A binder for this site on prefoldin subunit beta, from a Thermoplasmata archaeon, has to cover a helical surface where leucines and aromatic rings lie among glutamines and charged side chains. The problem is to bury the nonpolar groups without leaving their polar neighbours short of hydrogen-bond partners. All structures and binding outcomes described here were computed, and none was measured.

Target sequence: MALPAKLQNDLRQFQRLQQDLNVLDQQRGQMDLKLRETNHTLEELKALPEDAVIYRSVGNLLVKSKGRSEVEGILTEEKETLEVRVKALERQVNHLKERYETMQQELSRALQAAGVMESPEGGLSPSG

Starting binder sequence: SEEEEKEEQLEGLEKALEIAREQKKELIKQLEAAGDDNSESSKLLREMIQGKQIIIMIIKALMAAV

This is the structural model for those sequences.
Amino acid sequence: MALPAKLQNDLRQFQRLQQDLNVLDQQRGQMDLKLRETNHTLEELKALPEDAVIYRSVGNLLVKSKGRSEVEGILTEEKETLEVRVKALERQVNHLKERYETMQQELSRALQAAGVMESPEGGLSPSG
Amino acid sequence: SEEEEKEEQLEGLEKALEIAREQKKELIKQLEAAGDDNSESSKLLREMIQGKQIIIMIIKALMAAV
Repeated sequence: MALPAKLQNDLRQFQRLQQDLNVLDQQRGQMDLKLRETNHTLEELKALPEDAVIYRSVGNLLVKSKGRSEVEGILTEEKETLEVRVKALERQVNHLKERYETMQQELSRALQAAGVMESPEGGLSPSG
Repeated sequence: SEEEEKEEQLEGLEKALEIAREQKKELIKQLEAAGDDNSESSKLLREMIQGKQIIIMIIKALMAAV
């Protein structure tokens, strides 16, 4: 049965692509959230007195920082790293999205031609 | 036996169908939580929901061929 075998192979490829795209976009969203949280923390940190006592979480420990300037430097470097990674993930998501949309259209056409799916054209029209 | 093999294949396809339907429902929940915006993530979610429907139709076609 040639159609079921090809369709089964296409199904595996499409499911893989959809899963990869979903995972990648979730990673982008999580990293973007971390970036927004880092920015918010930097804003709150700047509102504190310069002599404020600030602790950092390192694993399950609270470690007293050397001061506001040390924490600002750490968070700024983290922000810059997150910005680069978010942009890279955005490009990867866009590349996968193009492949996904192409394959989705091809599969939709194949299903319509086989009569498994309704045609967007509303079927056969006698007036046409 | 051949009948046992077909039953195992159908059970596998039925489980795959249920999984695909649940994944579609999860994507719909994610879209609803995002609200009525036109963000690129919301557009992607809508496309992936359509993709799950295609996957469901393919699984049904495979089940019919068993």

The 66-residue minibinder met the target through its second helix. Each mutant was made from, and compared with, the best design so far, called the reference. All mutations were in the binder.

## Mutant 1: E40Q and I54E

E40Q with I54E was predicted to diminish binding sharply. Binder E40 had formed a salt bridge with target K97, whereas neutral Q40 rested against target R28. At position 54, packing against target Q104 became a hydrogen bond. The binder shifted, and its I58 lost target L7 and L11 while its L62 lost target Q8. Either the broken ion pair or the new charge near nonpolar surface could have been responsible.

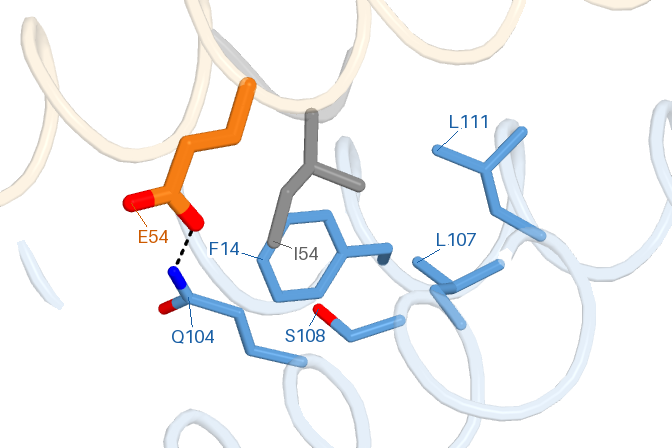
I54E with target F14, Q104, L107, S108 and L111, showing the old side chain in gray, the new in orange and target residues in blue. These views use one predicted model apiece and draw its polar contacts as dashes; a bond that most other predictions lack is treated as absent in the text.

## Mutant 2: I55Y and A61Y

Two tyrosines, I55Y and A61Y, diminished predicted binding. Binder I55 had lain against target L11, F14 and Q15; Y55 added a hydrogen bond to Q15 but lost F14. Y61 reached target L7, A114 and V116, where alanine had made no lasting contact. The added contacts apparently did not make up for a poorer fit.

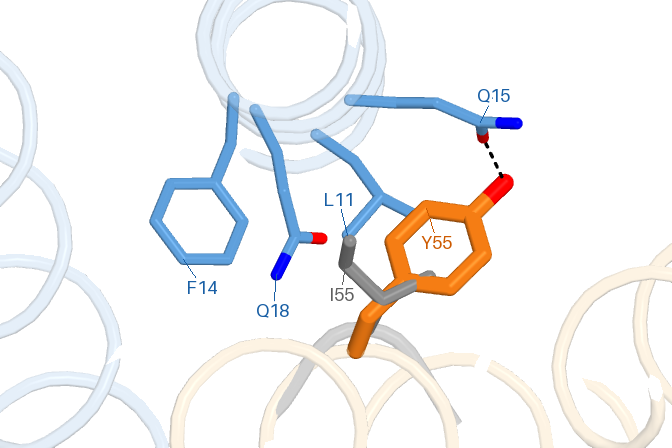
I55Y beside target L11, F14, Q15 and Q18.

## Mutant 3: E47Q and M48F

E47Q and M48F together were predicted to boost binding, and this mutant became the reference. Binder E47 had sat near the like charge of target E101; Q47 hydrogen-bonded to it instead and kept a backbone hydrogen bond with target Y100. F48 retained methionine's contacts with target Q18 and N22 and added L21 and Y100. Elsewhere, binder M57 gained target E118, and binder K52 lost its hydrogen bond and packing with target Q18. Relief of repulsion and broader nonpolar burial may both have helped.

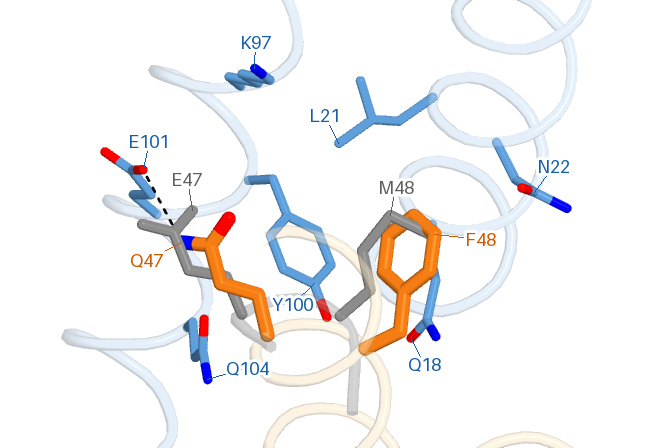
M48F and E47Q among target Q18, L21, N22, K97, Y100, E101 and Q104.

## Mutant 4: K25A and K29R

With K25A and K29R, predicted binding was essentially unchanged, and neither was kept. Both positions lay in the binder's first helix and made no persistent target contact before or after mutation. Binder M57 lost its contact with target E118 at no evident cost.

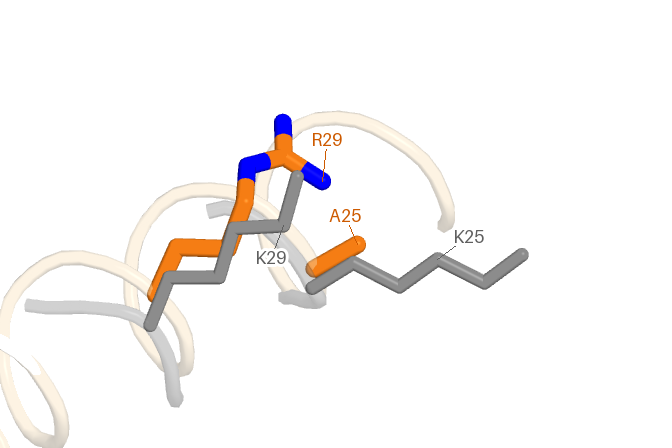
K25A and K29R, with no target residue near enough to be drawn.

## Mutant 5: F48A and M57I

Combining F48A with M57I greatly diminished modelled binding. Where phenylalanine had covered target Q18, L21, N22 and Y100, alanine only grazed Q18. I57 kept target L111 and M117 but lost V116 and E118. Binder L44 also left target L21 and D25, and binder Q47 lost its backbone hydrogen bond with target Y100, suggesting a general loosening around the missing ring.

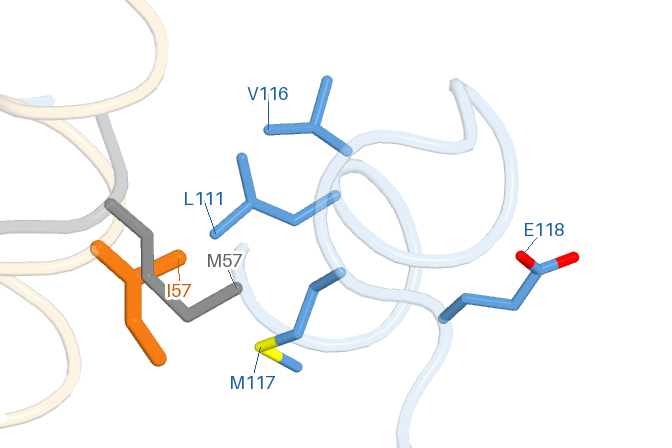
M57I near target L111, V116, M117 and E118.

## Mutant 6: I54F and I58L

The pair I54F and I58L was predicted to diminish binding severely. No reliable bound arrangement emerged, so the new contacts were unknown. In the reference, binder I54 lay against target Q104 and L107, and binder I58 nestled among target L7, L11, L107 and L111. A bulky ring or altered branching may have spoiled this fit despite preserving hydrophobicity.

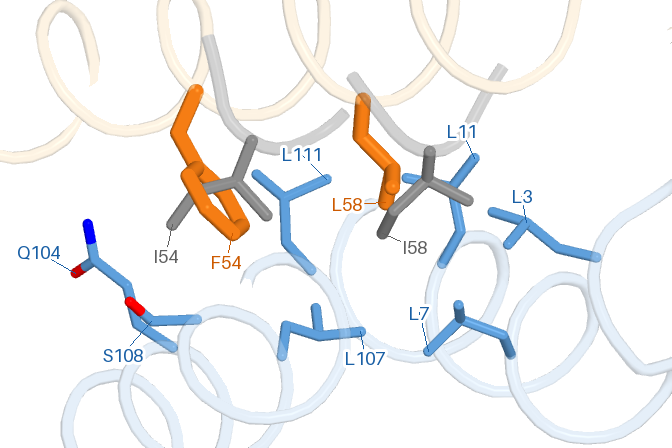
I54F and I58L with target L3, L7, L11, Q104, L107, S108 and L111.

## Mutant 7: G51F and M57K

Predicted binding was greatly diminished by G51F with M57K, and the binder could not be placed with confidence. Its G51 had just brushed target F14, Q18, Y100 and Q104, probably leaving little room for a ring. Its M57 had contacted target L111, V116, M117 and E118, a mostly nonpolar patch that may not have suited lysine.

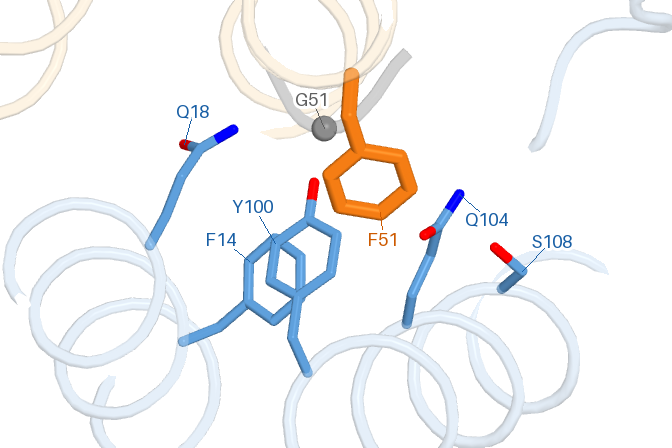
G51F with target F14, Q18, Y100, Q104 and S108.

## Mutant 8: G51K and L62I

G51K plus L62I was expected to diminish binding markedly, and the geometry of the complex was uncertain. Lysine put length and charge where glycine had allowed a close approach, which again suggested crowding. However, isoleucine might also have disturbed the packing of binder L62 against target P4, L7 and Q8.

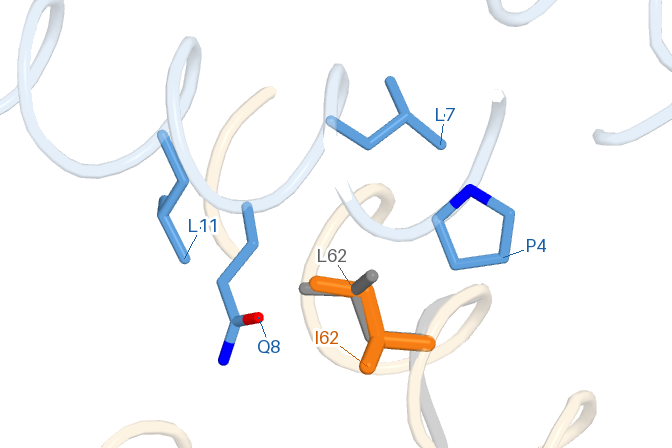
L62I, laid onto the reference pose, beside target P4, L7, Q8 and L11.

## Mutant 9: F48L and I54V

F48L and I54V left predicted binding about level, so the reference stood. Binder L48 kept target Q18, N22 and Y100, losing only L21. V54 merely skimmed target Q104 and L107, against which isoleucine had packed, and binder S41 gained a hydrogen bond to target D25. A sizeable aliphatic side chain thus seemed able to replace the ring at position 48.

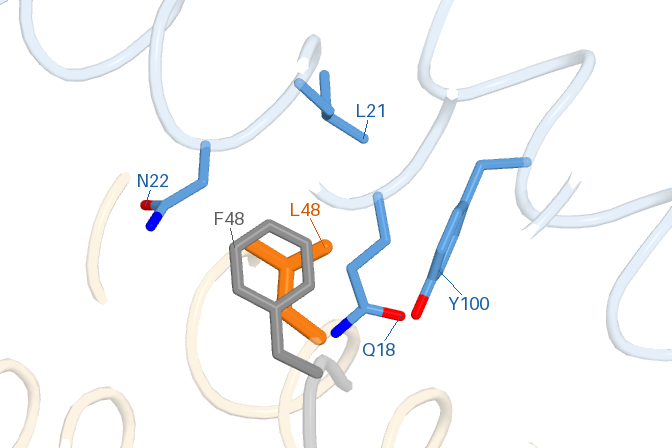
F48L against target Q18, L21, N22 and Y100.

## Mutant 10: L27V and I58P

Introducing L27V and I58P strongly diminished computed binding and gave no dependable complex. Binder L27 had made only marginal contact with target Q18, whereas binder I58 had occupied the target's leucine cluster. Proline, which lacks a backbone amide hydrogen and distorts helices, was the likelier cause, although it was not tested alone.

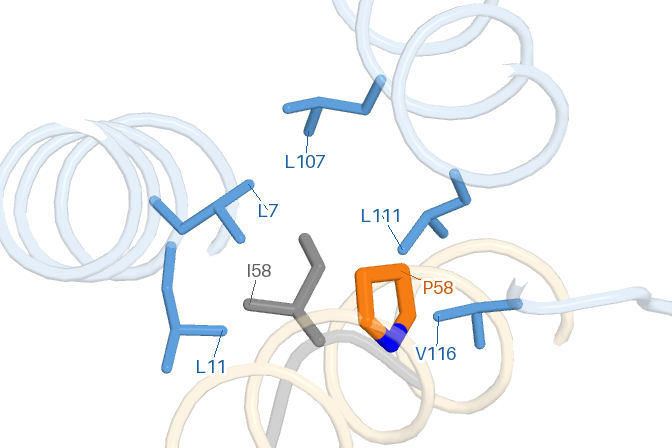
I58P, laid onto the reference pose, among target L7, L11, L107, L111 and V116.

## Mutant 11: Q47Y and I55V

The Q47Y and I55V mutant showed diminished binding in the prediction. Binder Y47 preserved the hydrogen bonds with target Y100 and E101 and added packing against K97, while binder V55 still touched target L11, F14 and Q15. Only the contact of binder M57 with target E118 disappeared, a loss tolerated earlier, so the contacts did not explain the result.

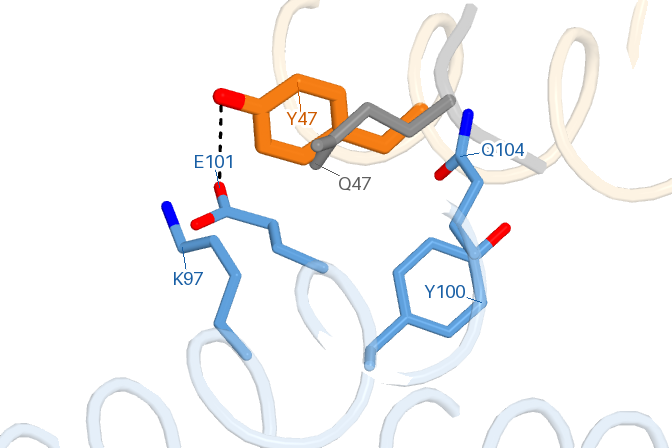
Q47Y beside target K97, Y100, E101 and Q104.

## Mutant 12: I54L and L62M

I54L with L62M made little difference to modelled binding, and the pair was not adopted. Binder L54 added target S108 to isoleucine's contacts with Q104 and L107. Binder M62 kept target Q8 but traded P4 and L7 for L3. Both mutations may have been neutral, or their effects may have cancelled.

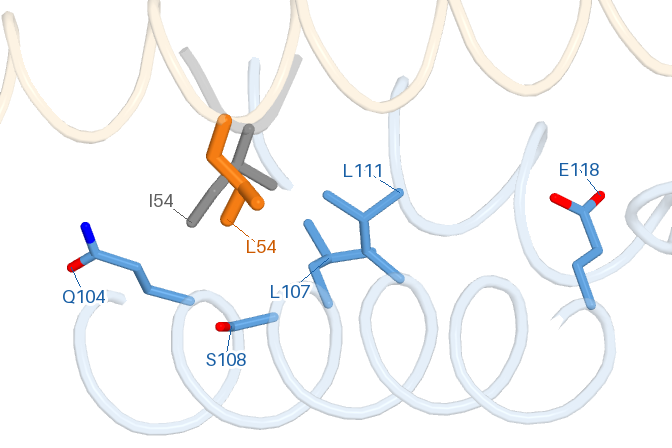
I54L with target Q104, L107, S108, L111 and E118.

## Mutant 13: Q47F and L62V

Together, Q47F and L62V were predicted to diminish binding greatly, with no well-defined binding mode. Phenylalanine could not offer the side-chain hydrogen bond that glutamine had made to target E101. Valine, being shorter than leucine, may have fallen short of target P4, L7 and Q8.

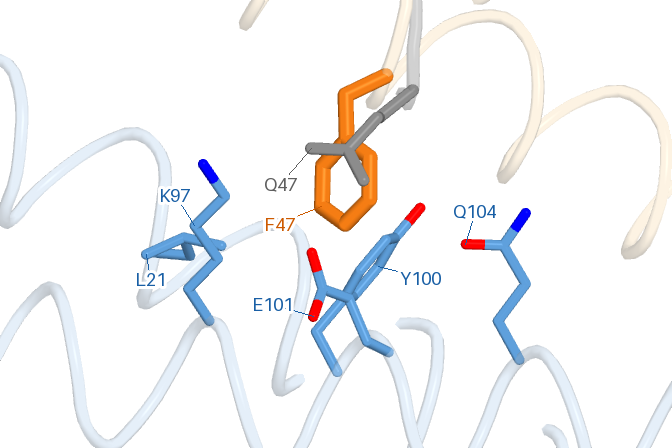
Q47F near target L21, K97, Y100, E101 and Q104.

## Mutant 14: F48A and L62F

Pairing F48A with L62F severely diminished predicted binding and left the binder's placement unresolved. Alanine removed the ring that had spanned target Q18, L21, N22 and Y100, as in mutant 5. Whether phenylalanine at position 62 also crowded target P4, L7 and Q8 could not be determined.

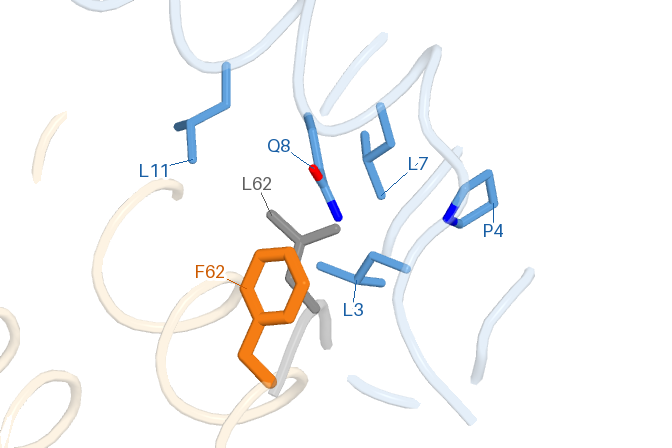
L62F beside target L3, P4, L7, Q8 and L11.

## Mutant 15: F48N and M57R

F48N and M57R were predicted to diminish binding by a wide margin. Binder N48 kept the backbone hydrogen bond with target Q18 and formed a hydrogen bond to N22, but the ring's packing was gone. R57 retained only target L111 from methionine's patch. The new polar contact appeared to be a poor exchange for nonpolar burial.

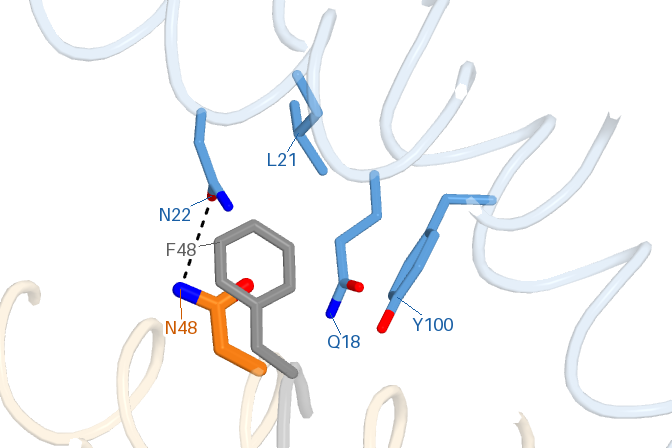
F48N with target Q18, L21, N22 and Y100.

## Mutant 16: L27M and F48N

Computed binding was diminished by L27M with F48N. Binder M27 lost leucine's faint contact with target Q18, and binder N48 again offered hydrogen bonds to target Q18 and N22 without the packing. The decline was smaller than in mutant 15, suggesting that M57R had carried a cost of its own.

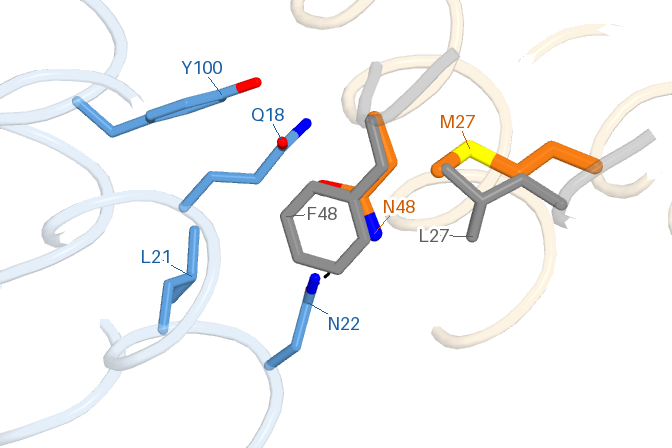
F48N and L27M with target Q18, L21, N22 and Y100.

## Mutant 17: K52T and I54L

K52T with I54L was predicted to boost binding, and both were kept. Binder T52 hydrogen-bonded to target Q18, which lysine had scarcely touched, and binder L54 again added target S108. The binder shifted: its S41 gained a hydrogen bond to target D25, its F48 lost the backbone bond with target Q18, and its M57 left target E118. Because I54L had brought no gain alongside L62M, threonine may have been important, but neither mutation was isolated.

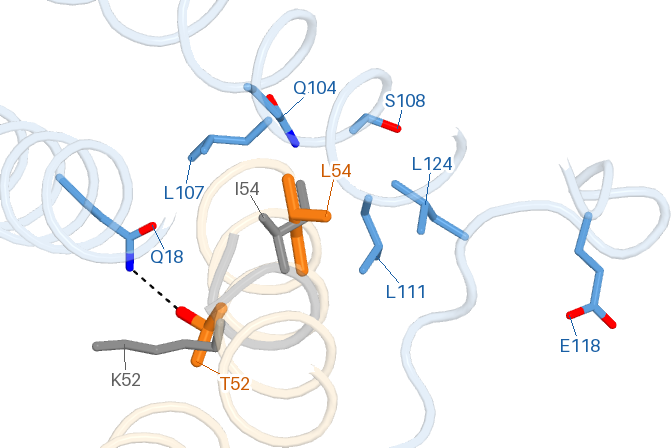
I54L and K52T among target Q18, Q104, L107, S108, L111, E118 and L124.

## The resulting design

Mutant 17, carrying E47Q, M48F, K52T and I54L, was the best design overall. Its predicted binding was far better than that of the starting design, and its interface was modelled with confidence.

Final binder sequence: SEEEEKEEQLEGLEKALEIAREQKKELIKQLEAAGDDNSESSKLLRQFIQGTQLIIMIIKALMAAV

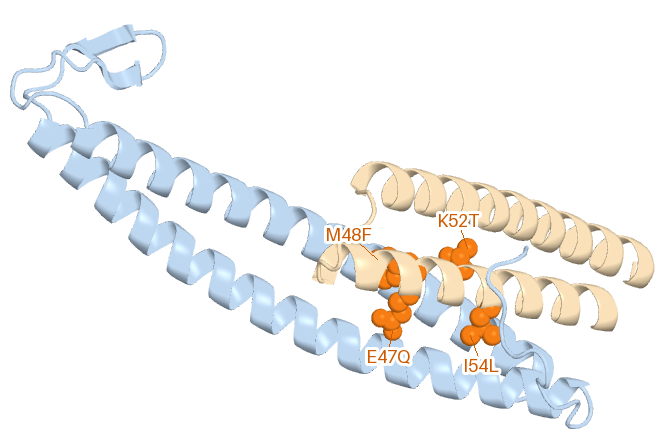
The whole final complex, with the target in pale blue, the binder in pale orange and side chains that differ from the start as orange spheres.

The predictions favored a nonpolar stripe along the binder's second helix. It comprised L44 against target L21 and D25, phenylalanine or leucine at 48 against target Y100, and leucine at 54 against target Q104, L107 and S108. It continued with I55 on target L11 and F14, M57 on target L111, I58 in the target's leucine cluster, and L62 on target P4 and Q8. Matched polar groups bordered the stripe: binder E40 with target K97, S41 with target D25 and R28, neutral Q47 with target E101, and short T52 with target Q18.

Because mutations came in pairs, individual penalties remained inferences. Within that limit, the predictions favored keeping glycine at binder position 51 and avoiding small or polar residues at 48, charges at 54 and 57, aromatic rings at 47, and replacement of the isoleucines at 55 and 58.